Target, a putative transcriptional regulator from Erythrobacter sp. NAP1: MLKVVGTMLDQMLLQEPSEDGRPIPYNPKDYSILKALEASDGLSGSEIARRFGLPRTSIQSALDRLEKSDLIEKRPDPAGGRIKTLHLTTAGQAIRAKMNAHDLQNMRTMLAPLSEDERTLVLPLLERVADAIENAAKPANT

Starting design, an 84-residue minibinder: SDFLRAFIEAIRAAARAGIGSPSLQDAFLDLLQSLFRLYQFVREYRKSGDKSEEERKEYREDVRMQEVDIKDAKRRFLEEARAQ

In silico complex, binder last:
Amino acid sequence: MLKVVGTMLDQMLLQEPSEDGRPIPYNPKDYSILKALEASDGLSGSEIARRFGLPRTSIQSALDRLEKSDLIEKRPDPAGGRIKTLHLTTAGQAIRAKMNAHDLQNMRTMLAPLSEDERTLVLPLLERVADAIENAAKPANT
Amino acid sequence: SDFLRAFIEAIRAAARAGIGSPSLQDAFLDLLQSLFRLYQFVREYRKSGDKSEEERKEYREDVRMQEVDIKDAKRRFLEEARAQ
Repeated sequence: MLKVVGTMLDQMLLQEPSEDGRPIPYNPKDYSILKALEASDGLSGSEIARRFGLPRTSIQSALDRLEKSDLIEKRPDPAGGRIKTLHLTTAGQAIRAKMNAHDLQNMRTMLAPLSEDERTLVLPLLERVADAIENAAKPANT
Repeated sequence: SDFLRAFIEAIRAAARAGIGSPSLQDAFLDLLQSLFRLYQFVREYRKSGDKSEEERKEYREDVRMQEVDIKDAKRRFLEEARAQ
């Protein structure tokens, strides 16, 4: 049963590059910003930072990278204000679609051949993985 | 903790709706992927020993953003499960 969880984790580590030659973003901030803009049409940089509970400066390098890579773009505020909103470009939408399809296909492949017994055993093992993730995510005090 | 509780509740809800609609299955897989993504990230971070203060700060920020992604995925999954 630990093999099933280990296999899923190994497949996530073996993510393939996109078909259009652009790498799938691996930087956590880049990934999370693209996902947020896919879920919410048009956010300012300040709104993105607020959504994540971070200062604007903490995400500025990621915003700059994504704009330089033509994955996001600024547009005028539809409400007529001076603060521009950020949106996925066509290339940004295509990368998100590939990321979603790749991630869902990996998860479906991992779970599709499971028997009833194996699916029952996977759930308790995922609880153990969640415990490990929570404990490992705690910052070390210095 | 809220993270562990959310994860267990999502798994239990998915198991009860395991033959549910495609939209519910996709929401469960998105939540599961978000959790494994954080696990992978933490595991990779812990492979090296020495961290600068800048690296530790960026790690905390990256974890924070992924925790928000997980919270959002949990919310979507629970909304889909209630709509069944």

The site was largely helical. Binder helix 2 laid L29, L32 and F36 against a hydrophobic surface that included target L9, M12, L104 and M107. On binder helix 3, M65 sat among target K29, S32, I33, F52, L54 and I59, while E58, E61 and D62 formed salt bridges with target K29. All structures and outcomes described here were computed, not measured, and may not reflect real binding.

## Mutant 1: R75A

Modelled in complex with the target, R75A was seemingly no different as a binder. Neither side chain at this helix 3 position made a steady target contact, which may explain the tolerance. The pose shifted, and binder Q66 met target P28. The starting sequence remained the working design.

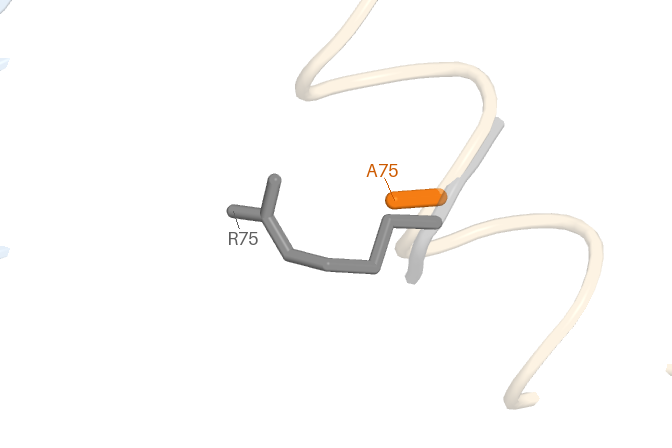
R75A, with no target residue near enough to draw; close-ups show old side chains in gray, new ones in orange and target residues in blue. The close-ups each come from a single predicted structure, whose polar contacts are dashed; only those that persist from model to model count as bonds in the text.

## Mutant 2: I8M

I8M was predicted to bind about as tightly as the working design. In helix 1, methionine reached target V5, whereas isoleucine had lacked a steady partner. The shifted pose also brought binder L35 against target A130 and I133, but cost binder D69 its packing on target S32. The change was not kept.

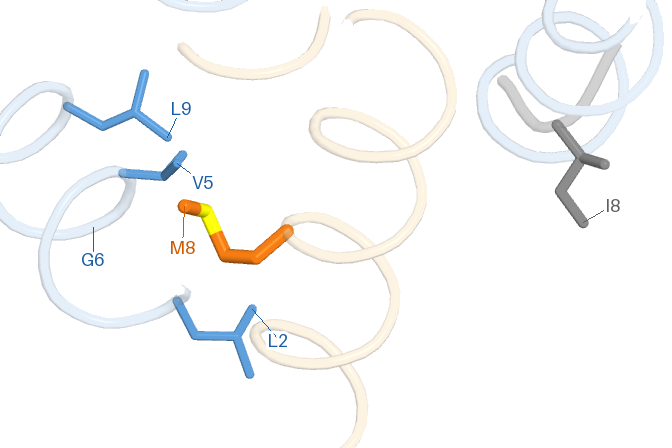
I8M with target L2, V5, G6 and L9, the old binder overlaid on the new pose.

## Mutant 3: S1D

The predicted affinity of S1D came out behind that of the working design. Neither terminal residue touched the target steadily, so direct contacts offered no explanation, although the pose shifted and binder M65 lost target I33.

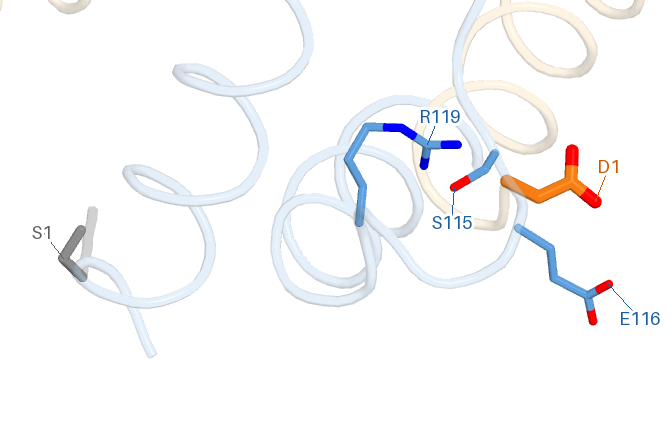
S1D with target S115, E116 and R119, the old binder overlaid on the new pose.

## Mutant 4: I11V/L32E/Y59F

In the model, I11V/L32E/Y59F appeared to be a weaker binder. The shorter valine only grazed target L126, where isoleucine had packed. E32 still lay against target M107, but placed a charge on a nonpolar surface, a plausible cost. Position 59 had no steady contact either way. Binder D26 also lost its salt bridge to target R108, and binder M65 lost target I33.

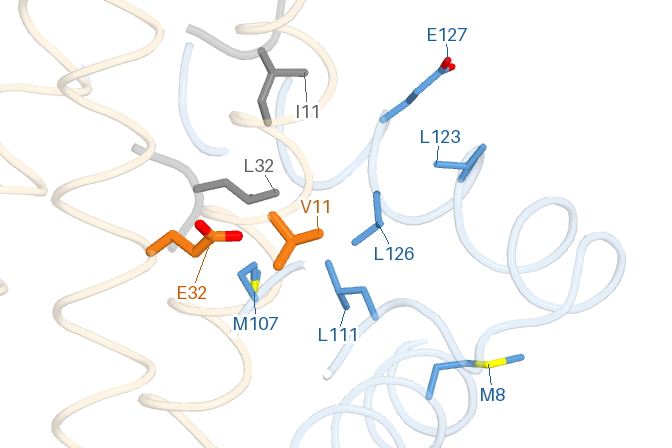
L32E and I11V with target M8, M107, L111, L123, L126 and E127.

## Mutant 5: E61P

E61P was predicted to bind far more loosely than the working design, and could not be placed reliably on the target. The glutamate had paired with target K29, hydrogen-bonded to target S58 and rested against target L54. Proline lacks that carboxylate and may also have distorted helix 3.

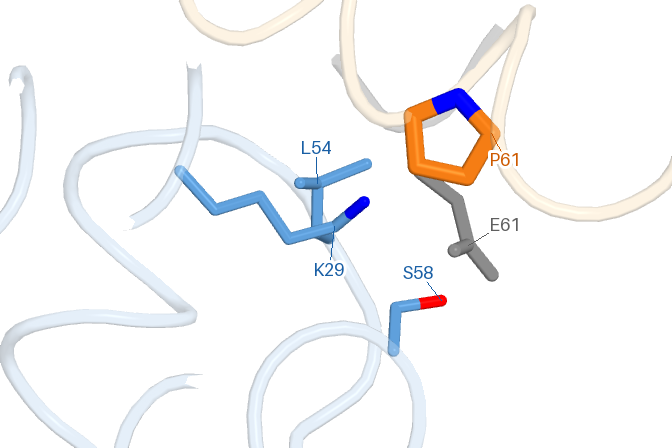
E61P with target K29, L54 and S58.

## Mutant 6: E61D/D62P/M65N

The computed affinity of E61D/D62P/M65N fell far behind, again without a dependable pose. The changes shortened one acidic partner of target K29, replaced another with a helix-breaking proline, and put a polar amide in the largely hydrophobic pocket around binder M65. Any of these could have contributed.

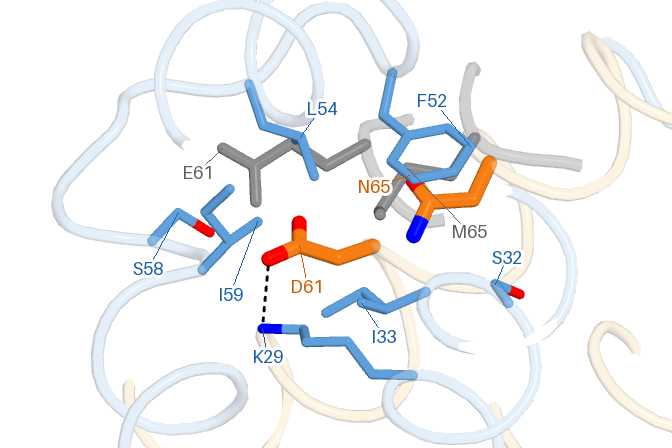
M65N and E61D with target K29, S32, I33, F52, L54, S58 and I59.

## Mutant 7: L38Y

Modelled with the target, L38Y seemed a weaker binder. Neither residue at this helix 2 position made a steady target contact, yet binder M65 lost target I33 and I59, and binder D69 stopped packing on target S32, to which binder Q66 now hydrogen-bonded. The bulkier ring may have disturbed helix 3 indirectly.

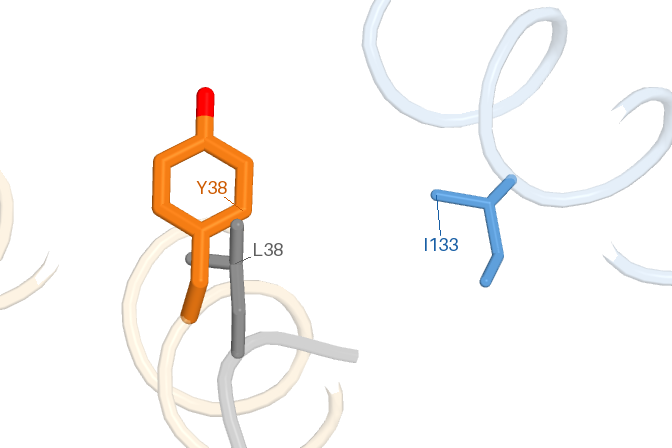
L38Y with target I133.

## Mutant 8: Q66L

Q66L was expected to bind more loosely than the working design. The helix 3 glutamine had only brushed target P28 and S32, whereas leucine packed against P28. However, binder M65 lost target I33 and binder D69 lost its packing on target S32, which may have outweighed the gain.

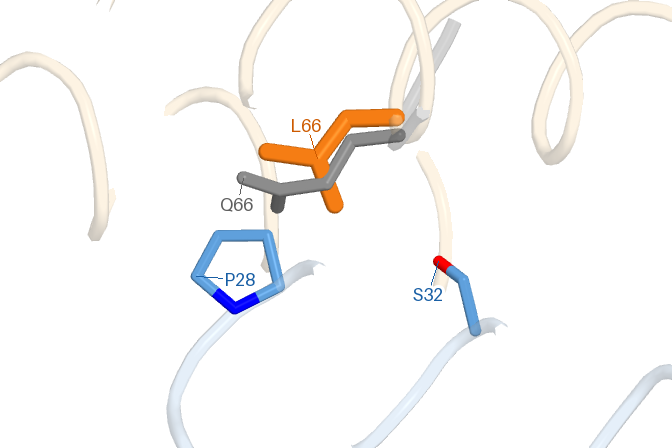
Q66L with target P28 and S32.

## Mutant 9: F36L/R37K/R64M

Set against the working design, F36L/R37K/R64M came out behind in predicted affinity. L36 retained target L9 and M107 but not M12, while K37 kept target Y31 and added Y26. M64 stayed against target L54 but could not reproduce arginine's hydrogen bond to the backbone of target G53. Binder M65 again lost target I33. No single change could be held responsible.

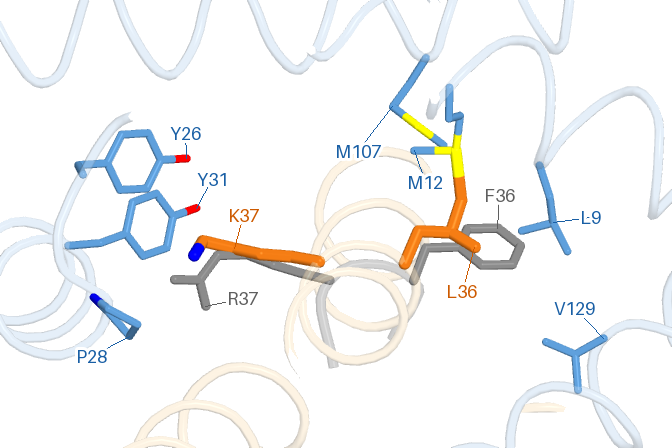
F36L and R37K with target L9, M12, Y26, P28, Y31, M107 and V129.

## Mutant 10: F36W

The modelled F36W mutant seemed no different as a binder. The pose shifted, and tryptophan made none of phenylalanine's steady contacts with target L9, M12 and M107. The contacts did not explain why this cost so little, and F36 was retained.

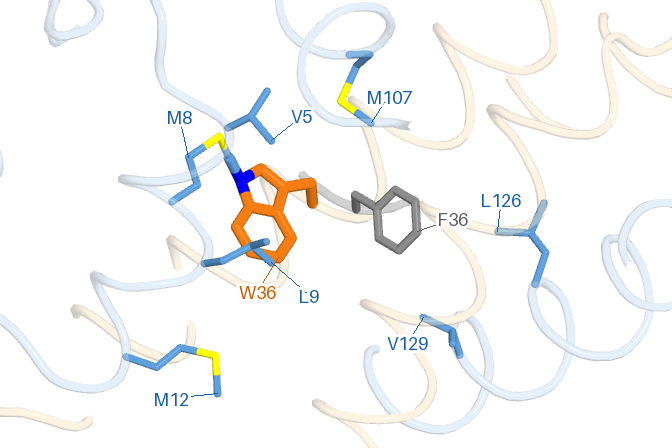
F36W with target V5, M8, L9, M12, M107, L126 and V129.

## Mutant 11: A15M/D30Y/D62W

A15M/D30Y/D62W was predicted to be a looser binder than the working design. M15 grazed target L111, where alanine had grazed target L123. Y30 packed on target K35, and W62 packed on target P28 and K29 and hydrogen-bonded to the P28 backbone, but the aspartates' salt bridges to these lysines were gone. Binder M65 also lost target S32 and I33, suggesting that the added bulk unsettled helix 3.

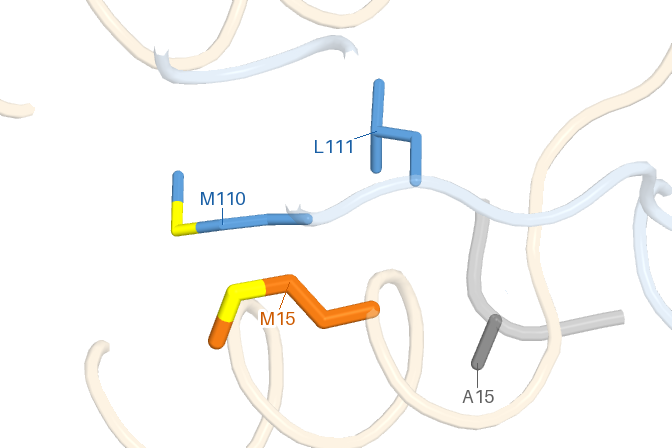
A15M with target M110 and L111, the old binder overlaid on the new pose.

## Mutant 12: F36A/V63I/M65I

The predicted affinity of F36A/V63I/M65I came out far behind. A36 touched target L9, M12 and L13 but lost M107. The branched I65 kept target K29, F52 and L54 but missed S32, I33 and I59, and position 63 had no steady contact either way. Poorer filling of both hydrophobic patches was a likely cause, though the changes were not separated.

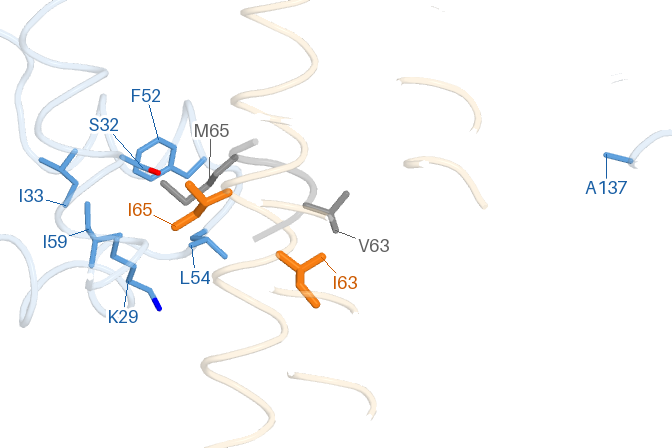
M65I and V63I with target K29, S32, I33, F52, L54, I59 and A137.

## Mutant 13: V42N

In the modelled complex, V42N seemed to bind no differently. Neither residue at this helix 2 position engaged the target steadily. New packing of binder A15 on target L123 and binder Q66 on target P28 brought no clear benefit, and the starting sequence was still the working design.

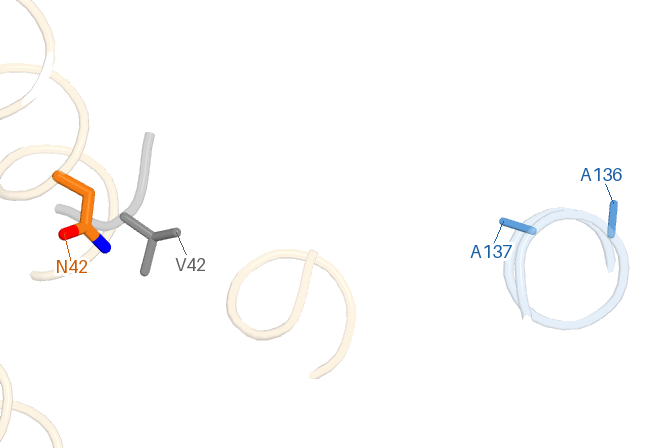
V42N with target A136 and A137.

## Mutant 14: Q33A

Q33A was predicted to bind more tightly and became the working design. Alanine gave up glutamine's hydrogen bonds to target Y31 and D103 but still packed on D103 and M107. Binder D26 replaced binder L29 against target L104, and binder S34 lost its hydrogen bond to target K35. A small, helix-favoring residue may have seated helix 2 more comfortably, outweighing the lost polar contacts.

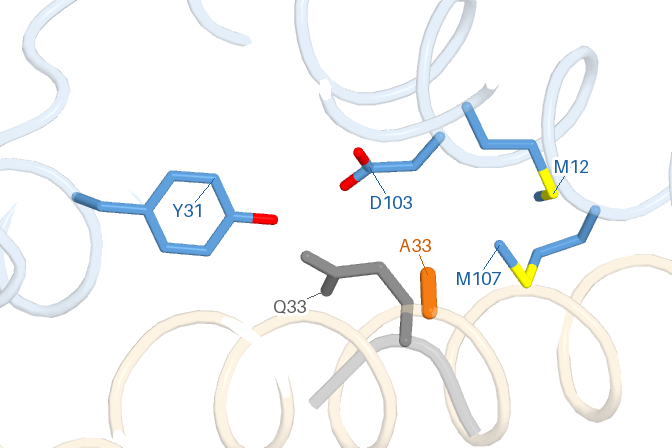
Q33A with target M12, Y31, D103 and M107.

## Mutant 15: A15Q/Q40A/F41Y

Set against the Q33A design, A15Q/Q40A/F41Y came out ahead in predicted affinity and was carried forward. A40 packed on target L9 and L13, where glutamine had by then only brushed L13. Y41 kept the contact with target P28, and position 15 had no steady partner before or after. The pose shifted, bringing binder R43 against target G6. The smaller residue at 40 may have allowed a closer approach, but it was not tested alone.

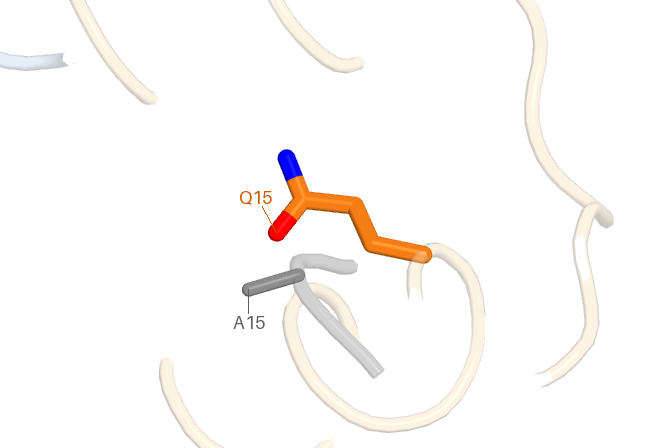
A15Q, the old binder overlaid on the new pose, with no target residue near enough to draw.

## Mutant 16: D30L/Y39G/D62S

When modelled, D30L/Y39G/D62S seemed to bind about as well as the working design. L30 exchanged a salt bridge with target K35 for packing on target L104, and S62 kept target P28 but lost the salt bridge to target K29. G39 retained only traces of tyrosine's packing on target L9, V129 and I133. New contacts, including binder L29 with target L104 and binder L35 with target A130, may have compensated. The changes were not kept.

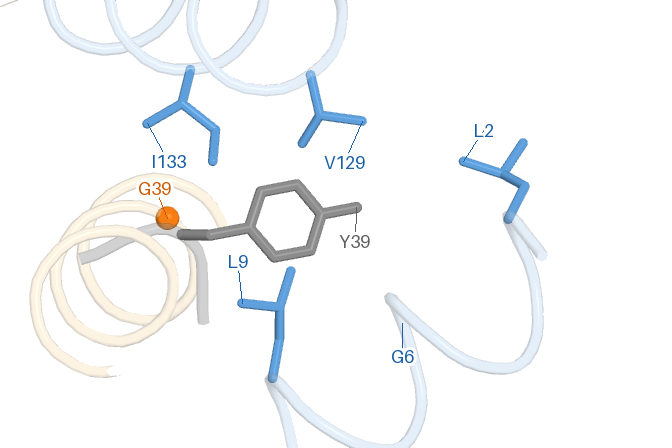
Y39G with target L2, G6, L9, V129 and I133.

## The resulting design

The best design overall was mutant 15, which carried A15Q/Q33A/Q40A/F41Y. It was predicted to bind far better than the starting design, with a confidently modelled interface.

Final sequence: SDFLRAFIEAIRAAQRAGIGSPSLQDAFLDLLASLFRLYAYVREYRKSGDKSEEERKEYREDVRMQEVDIKDAKRRFLEEARAQ

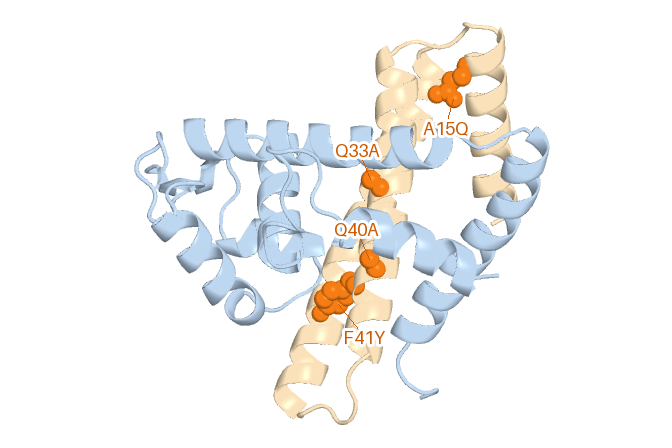
The final complex, with the target in pale blue, the binder in pale orange and side chains that differ from the start as orange spheres.

On helix 2, the predictions favored a nonpolar face, with L29, L32 and F36 covering target M107 and nearby hydrophobic residues. Position 36 accepted either phenylalanine or tryptophan, whereas smaller residues there appeared only in mutants predicted to be weaker. Alanine was favored at 33 and, less certainly, at 40. Around this face, binder D26, R37 and R43 formed salt bridges with target R108, D103 and D10, respectively.

On helix 3, the predictions favored a long, flexible hydrophobic residue at 65 and acidic residues around target K29, including E61. Every mutant in which position 65 lost target I33 was predicted to bind worse, although this was only an association. The salt bridges from binder D30 and D62 were dispensable in one combination. The models argued against proline in this helix, against tyrosine at 38 and, tentatively, against charge at 32, and they did not favor new contacts gained at the expense of the fit around M65.